# Designing a minibinder against CorA

The target was the magnesium and cobalt transport protein CorA from Bacteroidota.

Target sequence: MKRPEIHKNSKVKAMNKGKLDWIIDQYLLEKIDESTFCNEYHNLFVNEMDVSTFTDIEYVIFSNLSDISQRFTEYKEDFKLWKGFVTAEELKQKVVETKARLKEQK

Starting binder sequence: MEEVINEILDEFKRSASKYPPKSEEAREAFEEVIEKNREKLKKLSKEELYMVFKVAYHLFFRGYGEVEEDELFQEILKEIENQ

All structures and effects on binding described here were computed predictions, not laboratory measurements.

## Trial 1

The binder's Ala16, in helix 1, went to Phe, and its loop residue Arg62 to Leu. Neither had known contacts, because the starting design could not be placed reliably on the target. I'd call the pair a predicted loser for binding. Placement stayed uncertain, and neither replacement could be blamed alone.

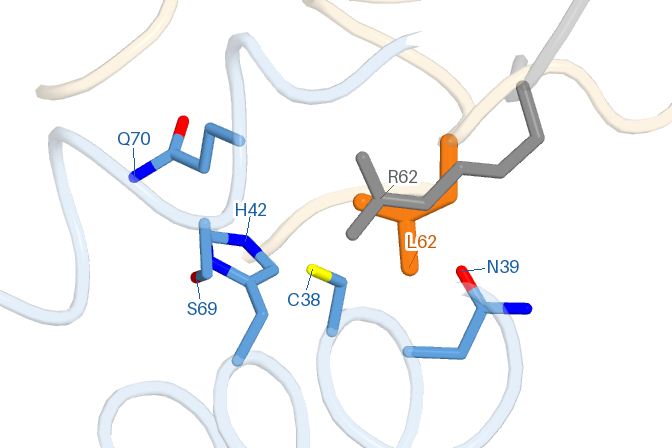
Arg62 to Leu near the target's Asn39, His42 and Gln70, with the old side chain gray, the new one orange and target residues blue. Each close-up shows one of several predicted models, with close polar atoms joined by dashes; the text goes by what most predictions agree on, which may be fewer bonds.

## Trial 2

Arg27, in binder helix 2, went to Tyr, and Arg62 to Pro, both without established partners. The variant was predicted to bind about as strongly as the start. It found no dependable pose, so the start remained the current lead.

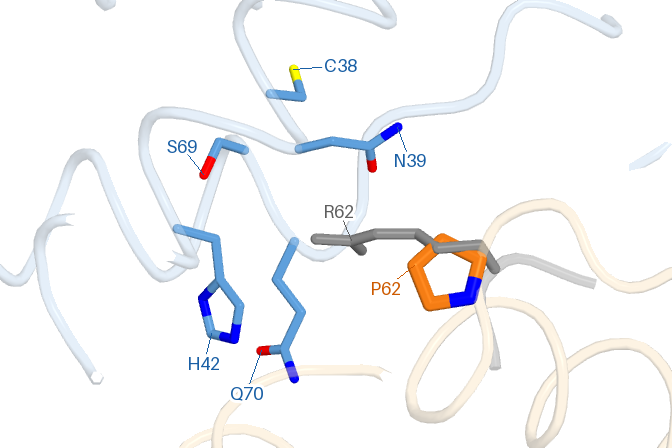
Arg62 to Pro near the target's Asn39, His42 and Gln70.

## Trial 3

Binder Ala16, with no assignable contacts, went to Ser. The replacement was neutral for predicted binding. Adding a small hydroxyl group did not settle the binder's position.

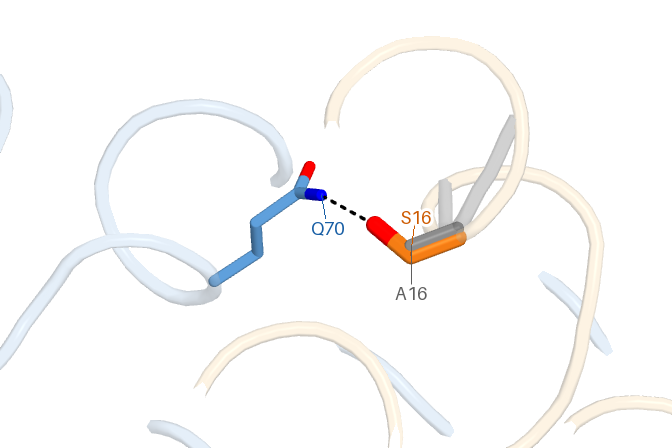
Ala16 to Ser near the target's Gln70.

## Trial 4

Glu31, in binder helix 2 and without a known partner, went to Lys. I'd call this charge reversal neutral for predicted binding. The binding mode remained unresolved.

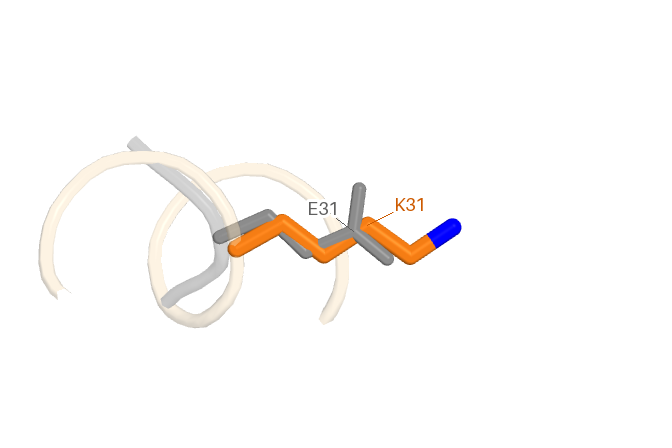
Glu31 to Lys, with no target residue close enough to draw.

## Trial 5

The binder's loop residue Pro20, whose contacts were undefined, went to Asn. The variant was expected to bind about as well as the current lead. Asn permits more backbone flexibility, but no reliable pose emerged.

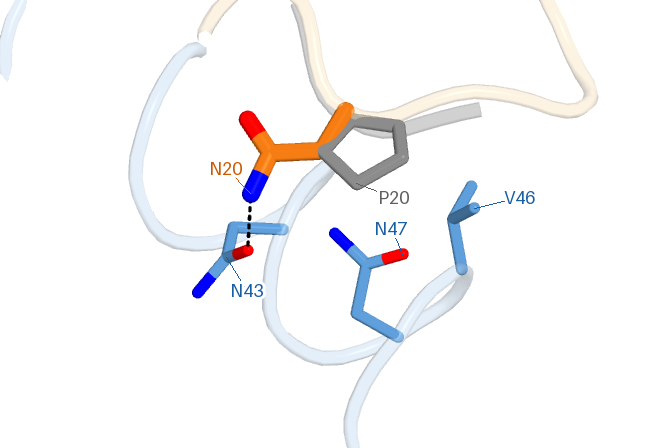
Pro20 to Asn near the target's Asn43, Val46 and Asn47.

## Trial 6

Ser17, in binder helix 1 and without established contacts, went to Gly. This was neutral for computed binding. Gly17 grazed the target's His42, Val46 and Gln70, perhaps too lightly to help, and was not kept.

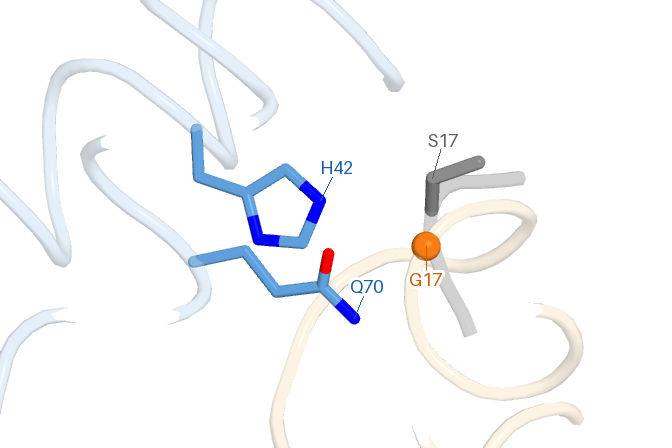
Ser17 to Gly near the target's His42 and Gln70.

## Trial 7

Binder Ser17 went to Tyr, and the nearby loop residue Tyr19 to Leu. Neither had defined contacts. I'd call the combination a loser for predicted binding. No trustworthy pose was available to explain the decline.

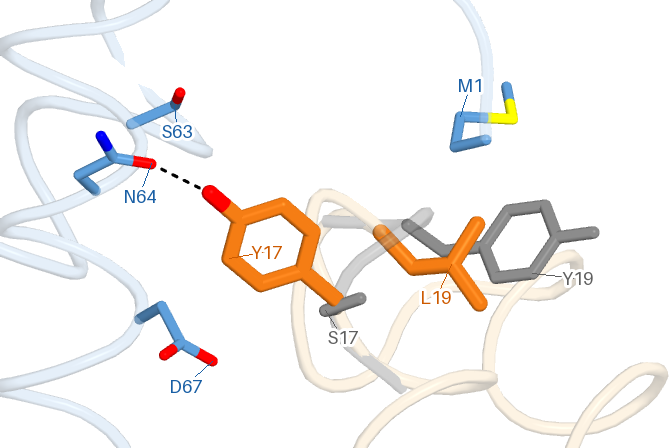
Ser17 to Tyr and Tyr19 to Leu near the target's Ser63, Asn64 and Asp67, with the old binder laid onto the new pose.

## Trial 8

His58, in binder helix 3 and with no known partner, went to Gln. The variant was predicted to bind about as strongly as the current lead. Its placement was still uncertain, so it revealed little about the ring's role.

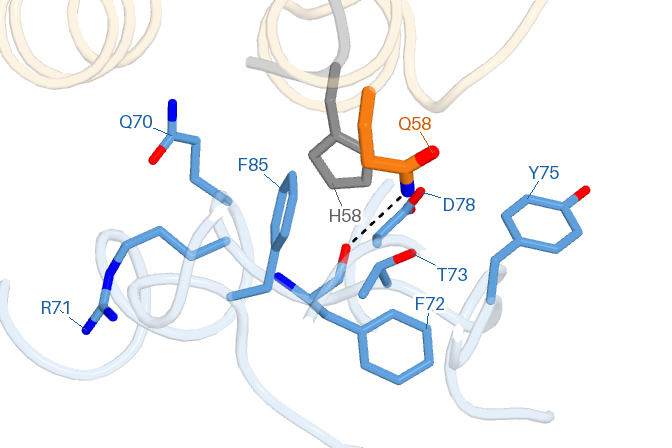
His58 to Gln near the target's Gln70, Phe72, Thr73 and Phe85.

## Trial 9

Binder Tyr19 went to Leu, and Leu59, in helix 3, to Ala. Neither had assignable contacts. The pair was unfavorable for predicted binding. Both replacements removed bulk, but without a credible pose the cause remained unclear.

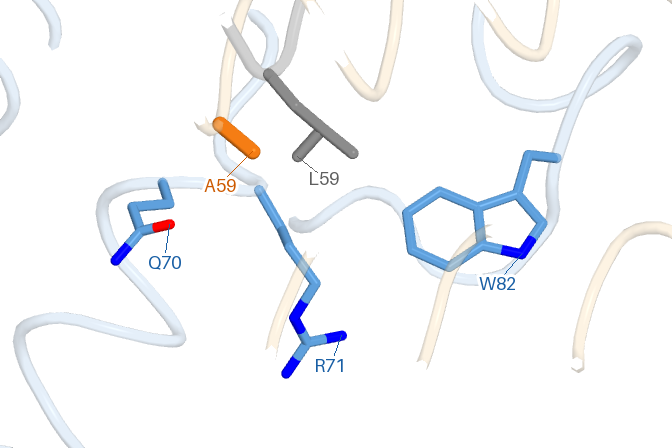
Leu59 to Ala near the target's Gln70, Arg71 and Trp82.

## Trial 10

Lys13, in binder helix 1, went to Phe, and Met51, in helix 3, to Gln. Neither had an established partner. I'd call this pair a predicted winner for binding, and it became the current lead.

The binder now docked convincingly. Phe13 lay against the target's Asp67, Gln70, Arg71 and Trp82, while Gln51 rested on the target's Leu81. A phenyl ring may have suited the Trp and the nonpolar stretches of the neighboring side chains, but the credit could not be divided between the replacements.

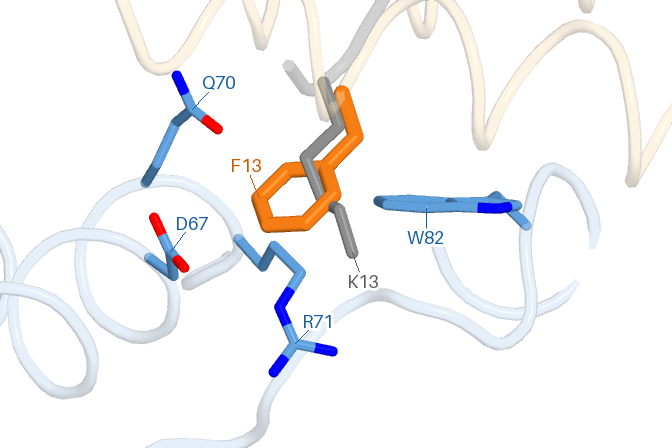
Lys13 to Phe near the target's Asp67, Gln70, Arg71 and Trp82.

## Trial 11

Tyr50, in binder helix 3, had no persistent target contact and went to Glu. The variant was predicted to bind more strongly and became the current lead. Glu50 made no lasting contact either, so the interface did not explain the gain. Glu favors helices and tolerates water well, so it may have helped indirectly.

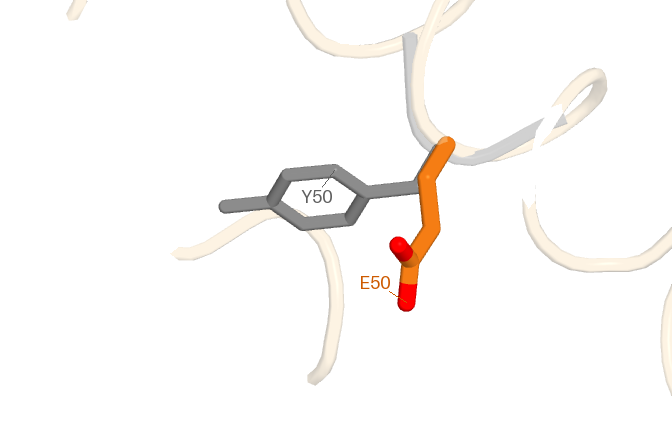
Tyr50 to Glu, with no target residue close enough to draw.

## Trial 12

Binder Phe13 went to Tyr, and Leu59 to Met. Phe13 had contacted the target's Asp67, Gln70, Arg71 and Trp82. Leu59 had leaned on Gln70 and Trp82, and its backbone had hydrogen-bonded to Gln70.

The pair was strongly unfavorable for predicted binding, and the reliable pose disappeared. Both positions faced the same patch, which the added hydroxyl or the longer, more flexible Met may have disturbed.

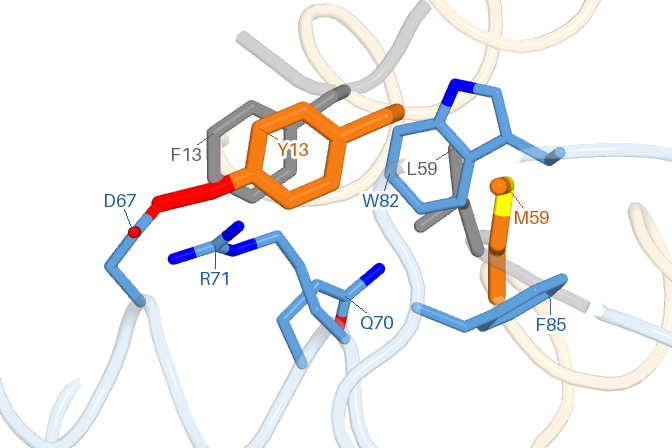
Phe13 to Tyr and Leu59 to Met near the target's Gln70, Arg71, Trp82 and Phe85.

## Trial 13

The binder's loop residue Pro21, which rested on the target's His42, went to Tyr. I'd call this a big winner for predicted binding, and it became the current lead.

Tyr21 spread across the target's Asn39, His42 and Gln70, and its backbone hydrogen-bonded to Asn43. Unlike Pro, Tyr has a backbone NH, and its broad ring plausibly suited the flat amide and imidazole groups here. Binder Arg62 also gained a hydrogen bond to the target's Gln70 backbone, while binder Ala16 lost its backbone bond to that residue.

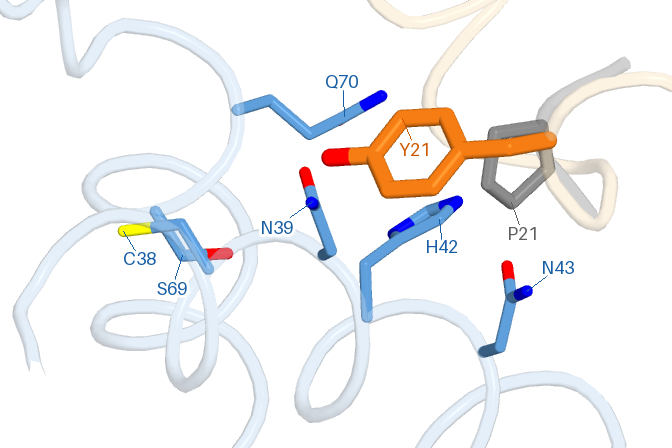
Pro21 to Tyr near the target's Asn39, His42, Asn43 and Gln70.

## Trial 14

Binder Ala16, which only brushed the target's His42 and Gln70, went to Leu. The variant was expected to bind less strongly. Leu16 touched the same residues just as lightly, and binder Arg62 gained packing against the target's Asn39, so the contacts did not explain the loss. A preference for small residues would fit the earlier results with Ser and Phe, although Phe was never tried alone.

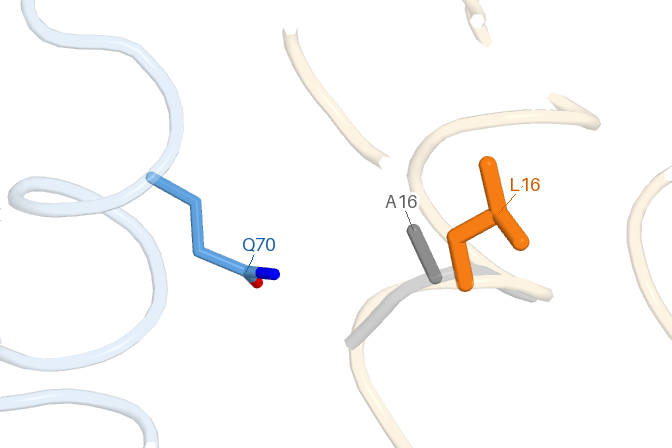
Ala16 to Leu near the target's Gln70.

## Trial 15

Binder Ser17 went to Leu, and Tyr19 to Thr. Ser17 had skimmed the target's His42, Val46, Asp67 and Gln70, while the Tyr19 backbone had hydrogen-bonded to His42.

The pair was unfavorable for computed binding. Leu17 pressed against Asp67 and Gln70, and Thr19 kept the backbone bond, but binder Arg62 lost its bond to the Gln70 backbone. Extra bulk at 17 or loss of the ring at 19 may have shifted the fit.

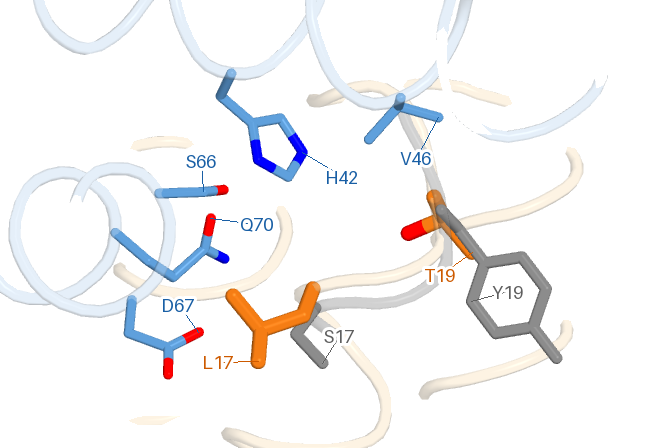
Ser17 to Leu and Tyr19 to Thr near the target's His42, Val46, Asp67 and Gln70.

## Trial 16

Binder Phe13 went to Ile, and Arg62 to Glu. Phe13 had covered the target's Asp67, Gln70, Arg71 and Trp82, and Arg62 had hydrogen-bonded to Asn39 and the Gln70 backbone. I'd call the pair a predicted loser for binding.

Ile13 reached only Gln70. Glu62 bonded to and packed against Asn39 but lost the Gln70 bond, plausibly because a carboxylate cannot donate to a backbone carbonyl. Binder Leu59 traded Trp82 for Gln70, and binder Ala16 regained its backbone bond to Gln70. Either replacement could have caused the decline.

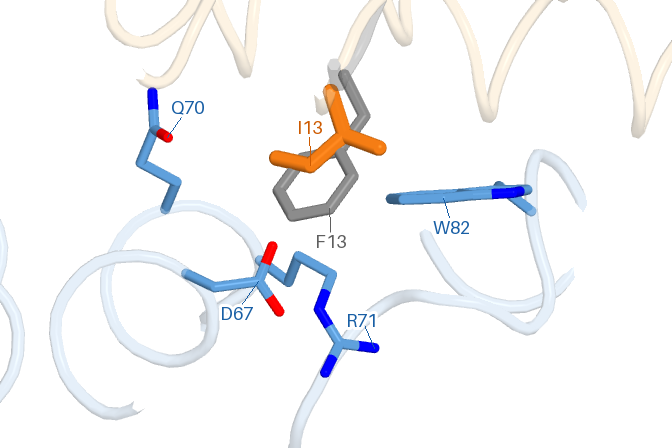
Phe13 to Ile near the target's Asp67, Gln70, Arg71 and Trp82.

## Trial 17

Binder Phe13, with those same four target partners, went to Ser. The variant was predicted to bind about as strongly, and the current lead stayed.

Ser13 touched only the target's Trp82, but binder Ala16 and Leu59 picked up a backbone hydrogen bond and packing, respectively, with the target's Gln70. These may have compensated. Despite its many contacts, the ring appeared dispensable in this design.

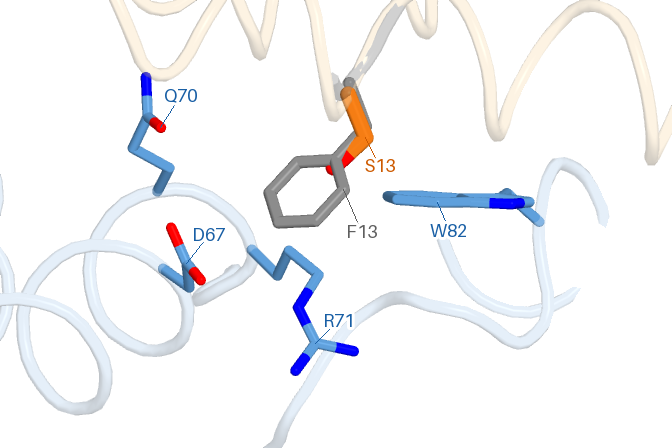
Phe13 to Ser near the target's Asp67, Gln70, Arg71 and Trp82.

## Trial 18

Binder Tyr21 went to Arg. It had lain across the target's Asn39, His42 and Gln70, with a backbone hydrogen bond to Asn43. The replacement was strongly unfavorable for predicted binding.

Arg21 kept the backbone bond but packed only against His42. Binder Arg62 lost its Gln70 bond and leaned on Asn39, while binder Ala16 regained its Gln70 bond. Because the Asn43 bond survived, the ring's wider coverage probably explained Tyr's advantage over both Pro and Arg.

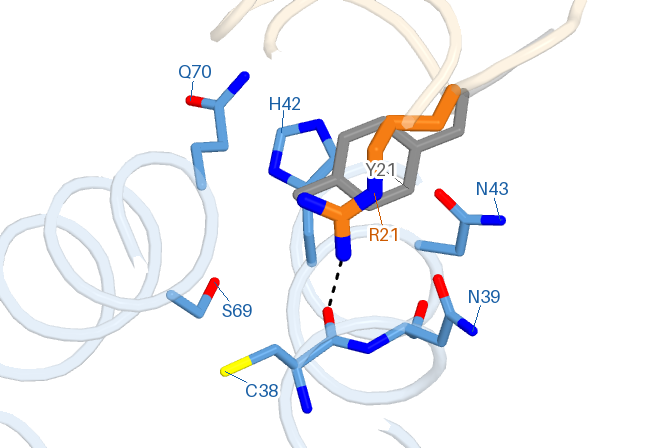
Tyr21 to Arg near the target's Asn39, His42, Asn43 and Gln70.

## What the target wants from a binder

The best design came from trial 13 and carried Lys13 to Phe, Pro21 to Tyr, Tyr50 to Glu and Met51 to Gln. It had a confidently modelled interface and far better predicted binding than the start.

Final binder sequence: MEEVINEILDEFFRSASKYPYKSEEAREAFEEVIEKNREKLKKLSKEELEQVFKVAYHLFFRGYGEVEEDELFQEILKEIENQ

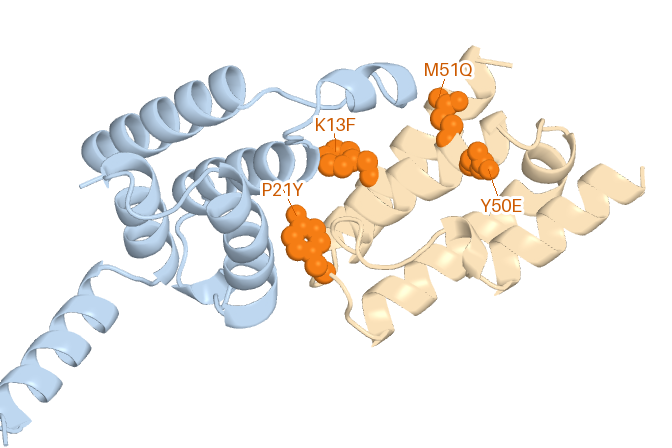
The final complex, with the target pale blue, the binder pale orange and side chains that differ from the start as orange spheres.

The predictions most clearly favored an aromatic ring, Tyr, at binder position 21, against the target's Asn39, His42 and Gln70. Beside it, binder Tyr19 bonded to His42 through its backbone, and Pro20 rested on the target's Val46 and Asn47. A long hydrogen-bond donor, Arg, seemed to suit binder position 62, bridging the target's Asn39 and Gln70 backbone.

The target's Leu81, Trp82 and Phe85 formed a nonpolar patch, met by the binder's Leu9, Phe13, Val55 and Leu59 and by Lys54 against Leu81. Ser could stand in for Phe13. Polar side chains reached the target's backbone, with binder Gln51 bonding to Leu81, and His58 to Gln70 and Phe72. Most of these roles were inferred from the structure rather than tested singly. Away from the contacts, Glu was favored over Tyr at binder position 50.

The predictions argued against Pro or Arg at binder position 21, Leu at 16, and Tyr13 combined with Met59. More tentatively, since these changes came only in pairs, they discouraged bulk at 17, replacing Tyr19, and Ile13 with Glu62.